# Minibinder design against a TfoX/Sxy family protein

The target is a TfoX/Sxy family protein from Pseudomonadota, possibly a single domain of it.

Target sequence: MLVSVDYLAYVIEQLASLGHVSSRRMFGGVGLYADGLFFAILDGDSLYFKTDASNRGDYEQRGSKPFCPFPDKPTMVMNYHDVPADLLDEADELCCWARKSVAVAWAASKKKSATPRRKKSTPAVPSKKVSKKVSKKRLKRS

Starting binder sequence: SLYAEIERLMESLPPAEGARRAREAYERARRRVEARGGDSEAVRRDRQLVKMAGWLYLYLKEQQ

Backbone model:
């Protein structure tokens, strides 16, 4: 189930107004990146955009299904949704949906990058290291 | 089979540990596909394993 060169090229062409989109063959298909943010998957003849609670409703209203690459485990779905086929030929609207997916990817990356905690002021002991799933605090000594 | 083993490991291990094992299975299968080439049954099986292990790795990395 290989992604054809022509299909990949067409998808990237339709996303031109999104800005700099790059592709990388990955895992079982092709991943698309905008500004280093992974926002889309190509698998076979299908295109999937990254989703979360902020944009999933748009897909559900169109009857789009979540991406499930595991045929024998239909409940193991990923947070990517099938882009409606009629949208692919509508570049302006396609890019509108794509920008929301890039924003979803940005929000996810901000959460992961917001946990550094190299505060060098005085922390203390073996506290449980909260490397934190989020905030920081830390702790100190003495 | 390897598919069944990966599936059980995913359900019985923390997501990060399952992701590591999925990545290892992906890397092993990918190297076998690259080393053999062609379209034998063993290569087709390894290509399916690359795909499944790869998507499983992504799934586990994005848990929560």
């Amino acid at each position: 189930m290989l992604v054809s060169v022509d299909y990949l090229a067409y998808v990237i062409e339709q996303l031109a107004s999104l800005g700099h989109v790059s592709s990388r063959r990955m895992f079982g298909g092709v991943g698309l990146y905008a500004d280093g943010l992974f926002f889309a998957i190509l698998d076979g003849d299908s295109l999937y955009f990254k989703t979360d609670a902020s944009n999933r409703g748009d897909y559900e209203q169109r009857g789009s299904k979540p991406f499930c690459p595991f045929p024998d485990k239909p409940t193991m779905v990923m947070n990517y949704h099938d882009v409606p086929a009629d949208l692919l030929d509508e570049a302006d609207e396609l890019c509108c949906w794509a920008r929301k997916s890039v924003a979803v990817a940005w929000a996810a990356s901000k959460k992961k990058s917001a946990t550094p905690r190299r505060k060098k002021s005085t922390p203390a002991v073996p506290s449980k290291k909260v490397s934190k799933k989020v905030s920081k605090k830390r702790l100190k000594r003495s | 089979s390897l598919y069944a083993e990966i599936e059980r490991l995913m359900e019985s291990l923390p997501p990060a540990e399952g992701a590591r094992r999925a990545r290892e299975a992906y890397e092993r299968a990918r190297r076998r596909v690259e080393a053999r080439g062609g379209d034998s049954e063993a290569v087709r099986r390894d290509r399916q394993l690359v795909k499944m292990a790869g998507w499983l790795y992504l799934y586990l990395k994005e848990q929560q």

All structures here are models, and every effect on binding comes from computation, not experiment.

## Helices 2 and 3 around the target's F27

The first design, L49K, ranks higher than the starting binder. Neither leucine nor lysine at this helix 3 position keeps up a contact with the target, although the binder's Y3 now rests against target F70. Lysine generally suits an exposed helical site, but the contacts offer no direct explanation for the gain. L49K is kept, and this design becomes the current lead.

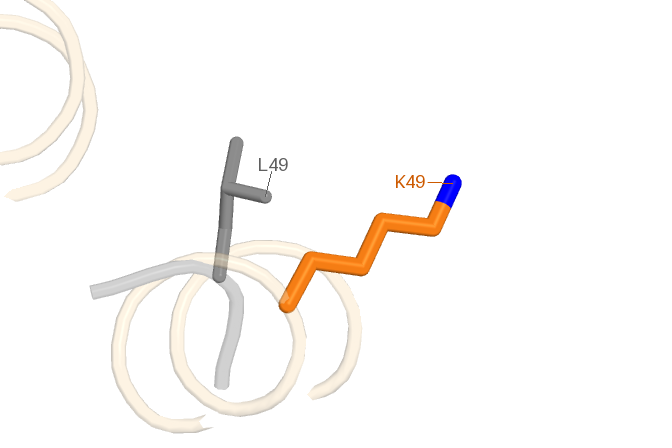
L49K with no target residue near enough to draw, in the close-up colours of gray for the old side chain, orange for the new and blue for the target. In every panel, a dashed line is a polar contact in that particular model; only those that persist from model to model count as bonds in the text.

G54F, also in helix 3, is predicted to weaken binding. The glycine only grazes target F27, whereas the phenylalanine reaches target M26 and F38, and the binder settles in a different position. Binder V33, E34 and R47 come against F27, but binder Y26 loses its hydrogen bond to the F27 backbone, and binder W55 leaves target G28 and G29. The ring probably needs more room than the original fit allows, so its new contacts come at a cost. G54 stays.

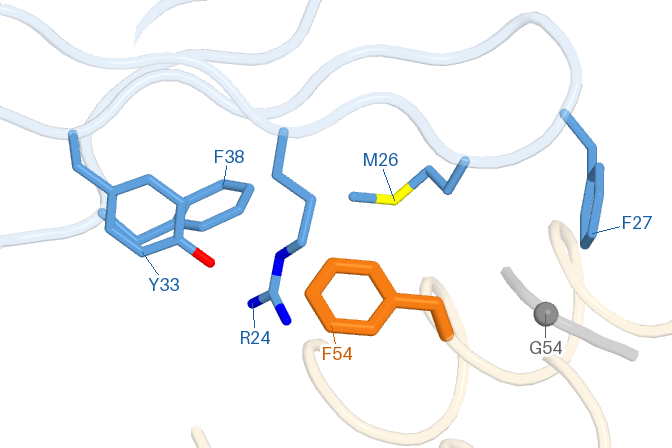
G54F beside target R24, M26, F27, Y33 and F38.

With Y26F in helix 2, predicted binding is essentially unchanged. The tyrosine lies against target F27 and hydrogen-bonds to its backbone. Phenylalanine keeps the ring contact and gives up the bond, which suggests that the hydroxyl contributes little. The current lead retains Y26.

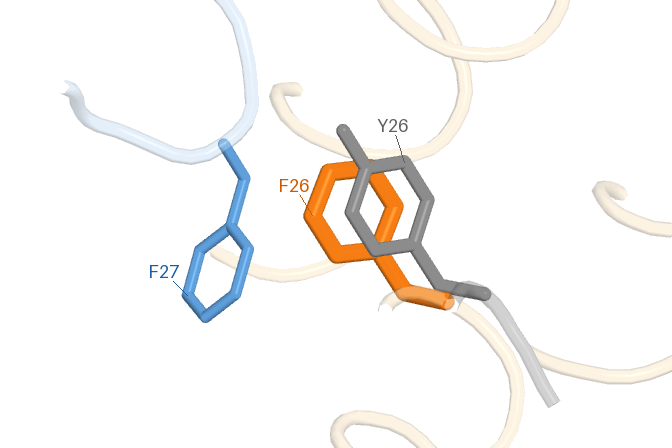
Y26F next to target F27.

Y57W ranks about level with the current lead. Both aromatic side chains lean on target F27 from helix 3. The larger indole finds no new partner, and binder W55 loses touch with target G28 and G29. Either ring seems adequate here, and the swap is not kept.

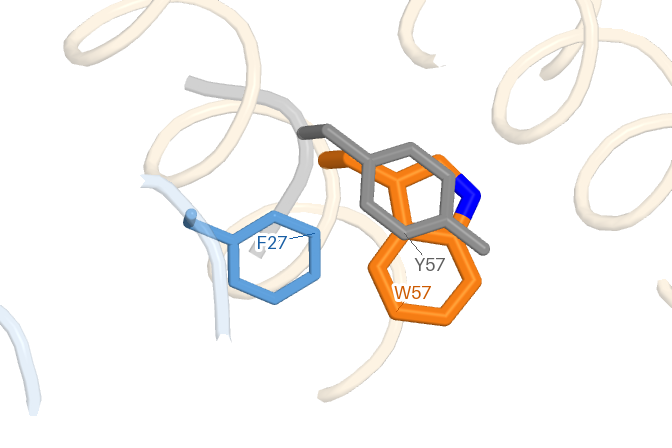
Y57W next to target F27.

G54K ranks far lower and is dropped. Glycine sits just within reach of target F27, but with lysine the complex cannot be modelled reliably, so its contacts are unknown. Since both an aromatic and a charged replacement do worse, the likely common problem is size: helix 3 may need to pass very close to the target here.

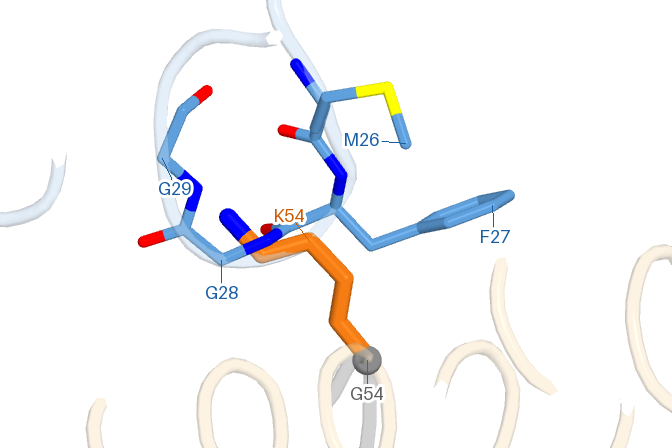
G54K, overlaid on the earlier design's pose, with target M26, F27, G28 and G29.

## The end of helix 3 and the target's F38, M78 and Y80

Predicted binding is reduced by Y59M. The tyrosine spreads across target F70, M76, V77 and M78, while the methionine design yields no trustworthy placement. Methionine is hydrophobic, like this patch, so that property alone is apparently not enough. It may lack the broad, flat surface that tyrosine presents. The swap is discarded.

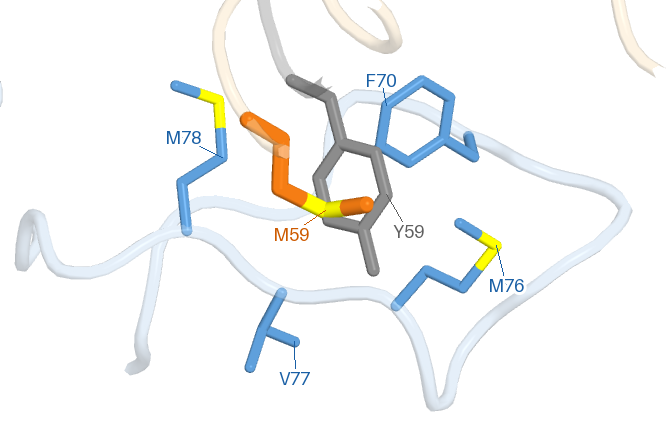
Y59M among target F70, M76, V77 and M78.

L58P ranks much worse, and the current lead stands. Leucine fits against target F38 and M78, a nonpolar pair well matched to its side chain. With proline, the model is too uncertain to read. Proline has no backbone NH to donate to a helical hydrogen bond, so it probably distorts helix 3 as well as removing the leucine's packing.

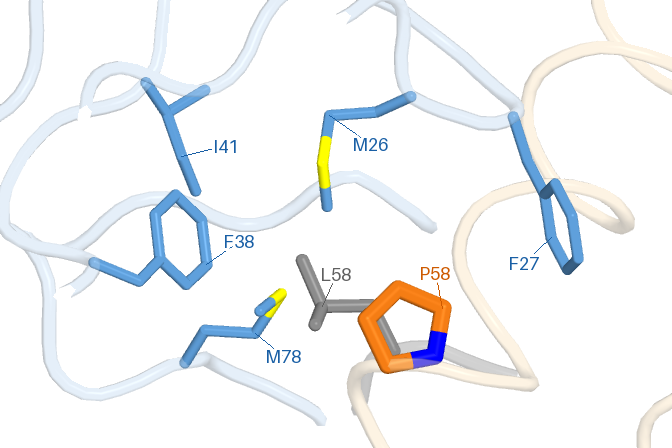
L58P with target M26, F27, F38, I41 and M78.

L58M leaves predicted binding about where it was. Methionine keeps leucine's contacts with target F38 and M78 and extends to target F27, I41 and Y80. The site appears to accept a flexible, nonpolar chain of similar size, but touching more residues brings no advantage. L58 remains.

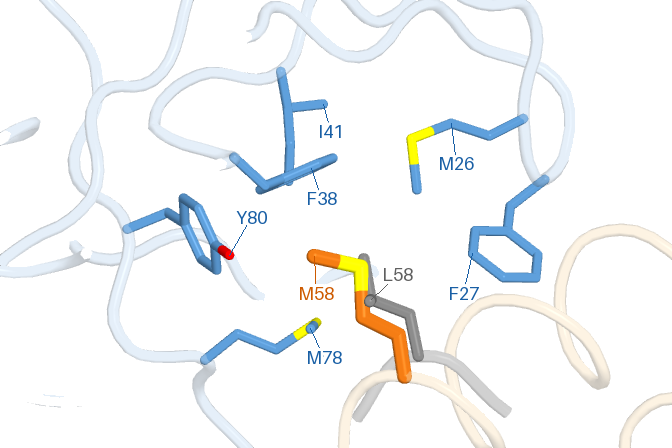
L58M surrounded by target M26, F27, F38, I41, M78 and Y80.

The double swap L58K/E62V is predicted to weaken binding sharply. In the current lead, L58 meets target F38 and M78, while E62 forms a salt bridge with target K50 and both lies against and hydrogen-bonds to target Y80. The variant has no dependable bound model. Lysine would bring a charge into a nonpolar site, and valine can make neither of glutamate's polar interactions. Either could account for the drop, and neither is kept.

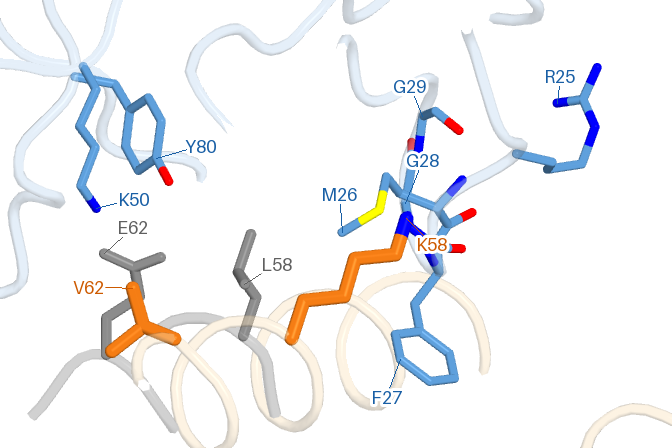
L58K/E62V, overlaid on the earlier design's pose, with target R25, M26, F27, G28, G29, K50 and Y80.

E7R/Y59F ranks much the same as the current lead. In helix 1, position 7 trades a glancing contact with target K73 for an equally faint one with target M76. F59 still covers target F70, M76 and M78 but no longer reaches V77, and binder W55 loses target G29. Unless the two swaps offset each other, position 7 matters little and the ring at 59 can manage without its hydroxyl. Neither is carried forward.

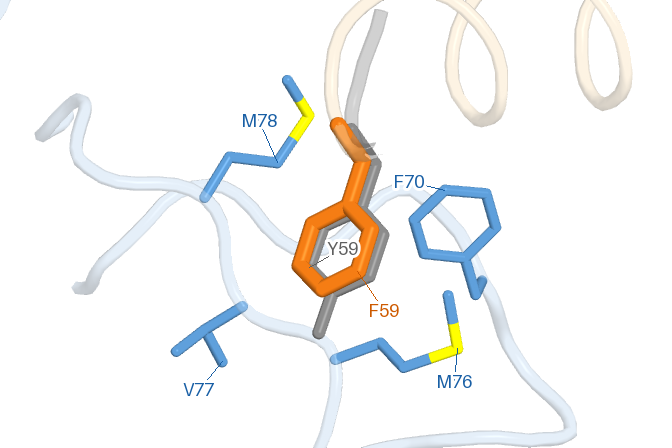
Y59F, from the E7R/Y59F design, with target F70, M76, V77 and M78.

L58Y/Y59I ranks lower. Y58 keeps target F38, loses M78, adds M26 and F27, and hydrogen-bonds to target Y33. I59 holds on to target M78 but exchanges F70, M76 and V77 for F67 and Y80. The binder moves on the target, with its W55 coming off F70 and its E62 no longer nestling against Y80. A bulkier residue at 58 and a shorter, branched one at 59 may together pull the helix away from the F70 loop, though their effects cannot be separated. Both are dropped.

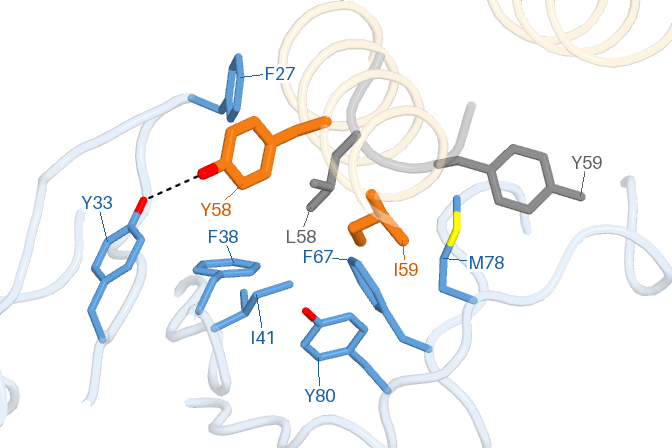
L58Y/Y59I with target F27, Y33, F38, I41, F67, M78 and Y80.

For R23M/E62K, predicted binding is reduced. In helix 2, methionine reaches target F27, where arginine had no lasting contact. K62 touches target F38 but gives up glutamate's salt bridge to K50 and its interactions with Y80. Binder Y3 gains target K73, while binder Y59 loses target M78. Reversing the charge beside K50 is a plausible cause, although it is not tested alone. The current lead is unchanged.

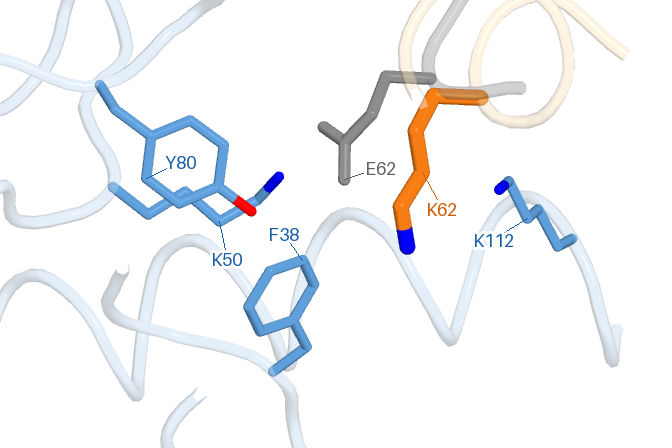
E62K, from the R23M/E62K design, with target F38, K50, Y80 and K112.

## The interface edges and the target's F70 loop

R23E makes no real difference to the ranking. Neither arginine nor glutamate engages the target consistently, which may be why this charge reversal is tolerated. Binder Y3 loses target F70 and binder W55 loses target G29, without evident cost. R23 stays.

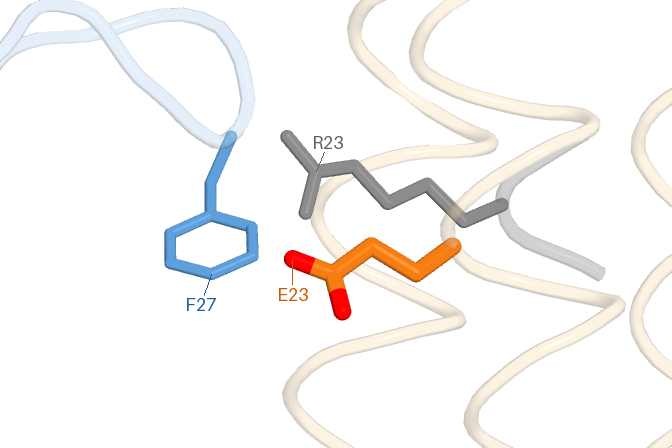
R23E near target F27.

M52E/Y59R is predicted to strengthen binding substantially. In helix 3, position 52 moves from target F70 to the neighbouring P71. R59 keeps tyrosine's contacts with target F70, M76 and M78 and adds a hydrogen bond to the V77 backbone. Binder Y3 also gains target M76, and binder W55 gains target M26.

Arginine's long chain and flat guanidinium group can cover a surface much as a ring does, while donating hydrogen bonds. That could explain why it fits where methionine does not, but no design separates its effect from that of M52E. Both swaps go into the new current lead.

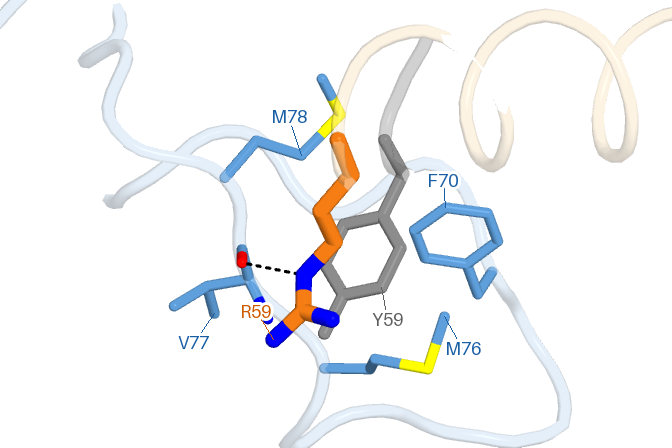
Y59R, from the M52E/Y59R design, with target F70, M76, V77 and M78.

K51H/E52I ranks far below this lead. Before the swaps, K51 forms a salt bridge with target D43, and E52 rests on target P71. Afterwards, the binder cannot be placed with confidence. Histidine is shorter than lysine and mostly uncharged, while isoleucine puts a branched, nonpolar group in place of an acid. Either might disturb this edge of the interface, and both are left behind.

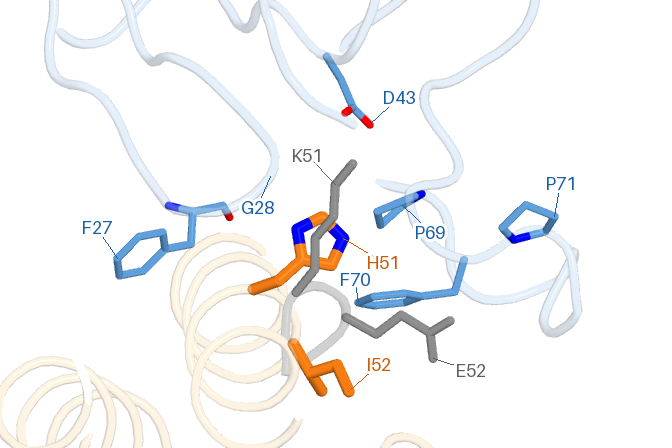
K51H/E52I with target F27, G28, D43, P69, F70 and P71.

With K51R, predicted binding is improved. Lysine's salt bridge to target D43 disappears, and arginine lies along target F27 and G28 instead. The binder repositions, its W55 gaining a hydrogen bond to the F27 backbone and its Y3 leaving target M76. The salt bridge thus seems dispensable when a long side chain can engage the F27 loop, something the shorter histidine may be unable to do. K51R is kept.

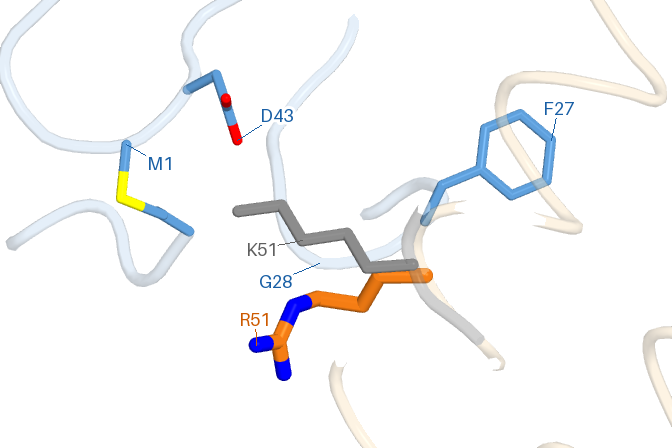
K51R with target M1, F27, G28 and D43.

## The resulting complex

The best design overall is L49K/K51R/M52E/Y59R. It ranks far higher than the starting binder, and its interface is modelled with confidence.

Final binder sequence: SLYAEIERLMESLPPAEGARRAREAYERARRRVEARGGDSEAVRRDRQKVREAGWLYLRLKEQQ

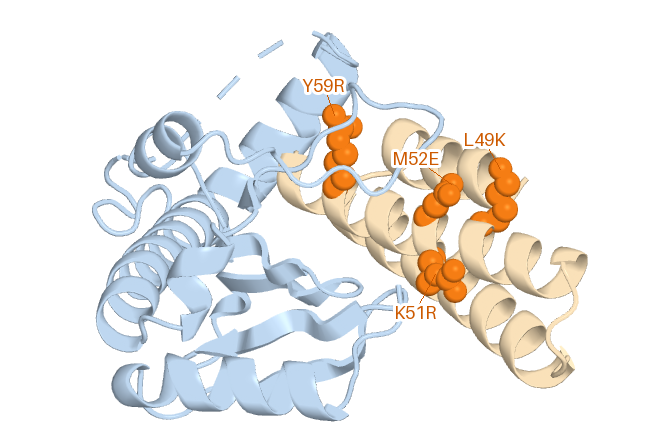
The whole final complex, with the target in pale blue, the binder in pale orange and side chains that differ from the start as orange spheres.

## What the target wants from a binder

The predictions favor a binder whose helix 3 carries the interface. At its centre, W55 spans target M26, F27, I41, F67, P69, F70 and M78 and hydrogen-bonds to the F27 backbone, with binder L56 and Y3 also against F70. These three residues are never swapped, so their importance is inferred from contacts alone.

Around target F27, the models favor glycine at binder position 54 and arginine at 51, and accept either of the aromatic side chains tried at 26 and at 57. Position 58 suits leucine or methionine against target F38 and M78. Arginine at 59, reaching the target V77 backbone, is favored together with glutamate at 52 beside target P71. Glutamate at 62 matches target K50 and Y80, and both designs that replace it rank lower, though each carries another swap. Lysine is preferred to leucine at 49, for reasons the contacts leave open.

The predictions argue against large side chains at 54, proline at 58 and methionine at 59, as well as the pairs L58K/E62V, L58Y/Y59I, R23M/E62K and K51H/E52I. Extra contacts alone are a poor guide, especially when they displace W55 from its place between the target's F27 and F70 loops.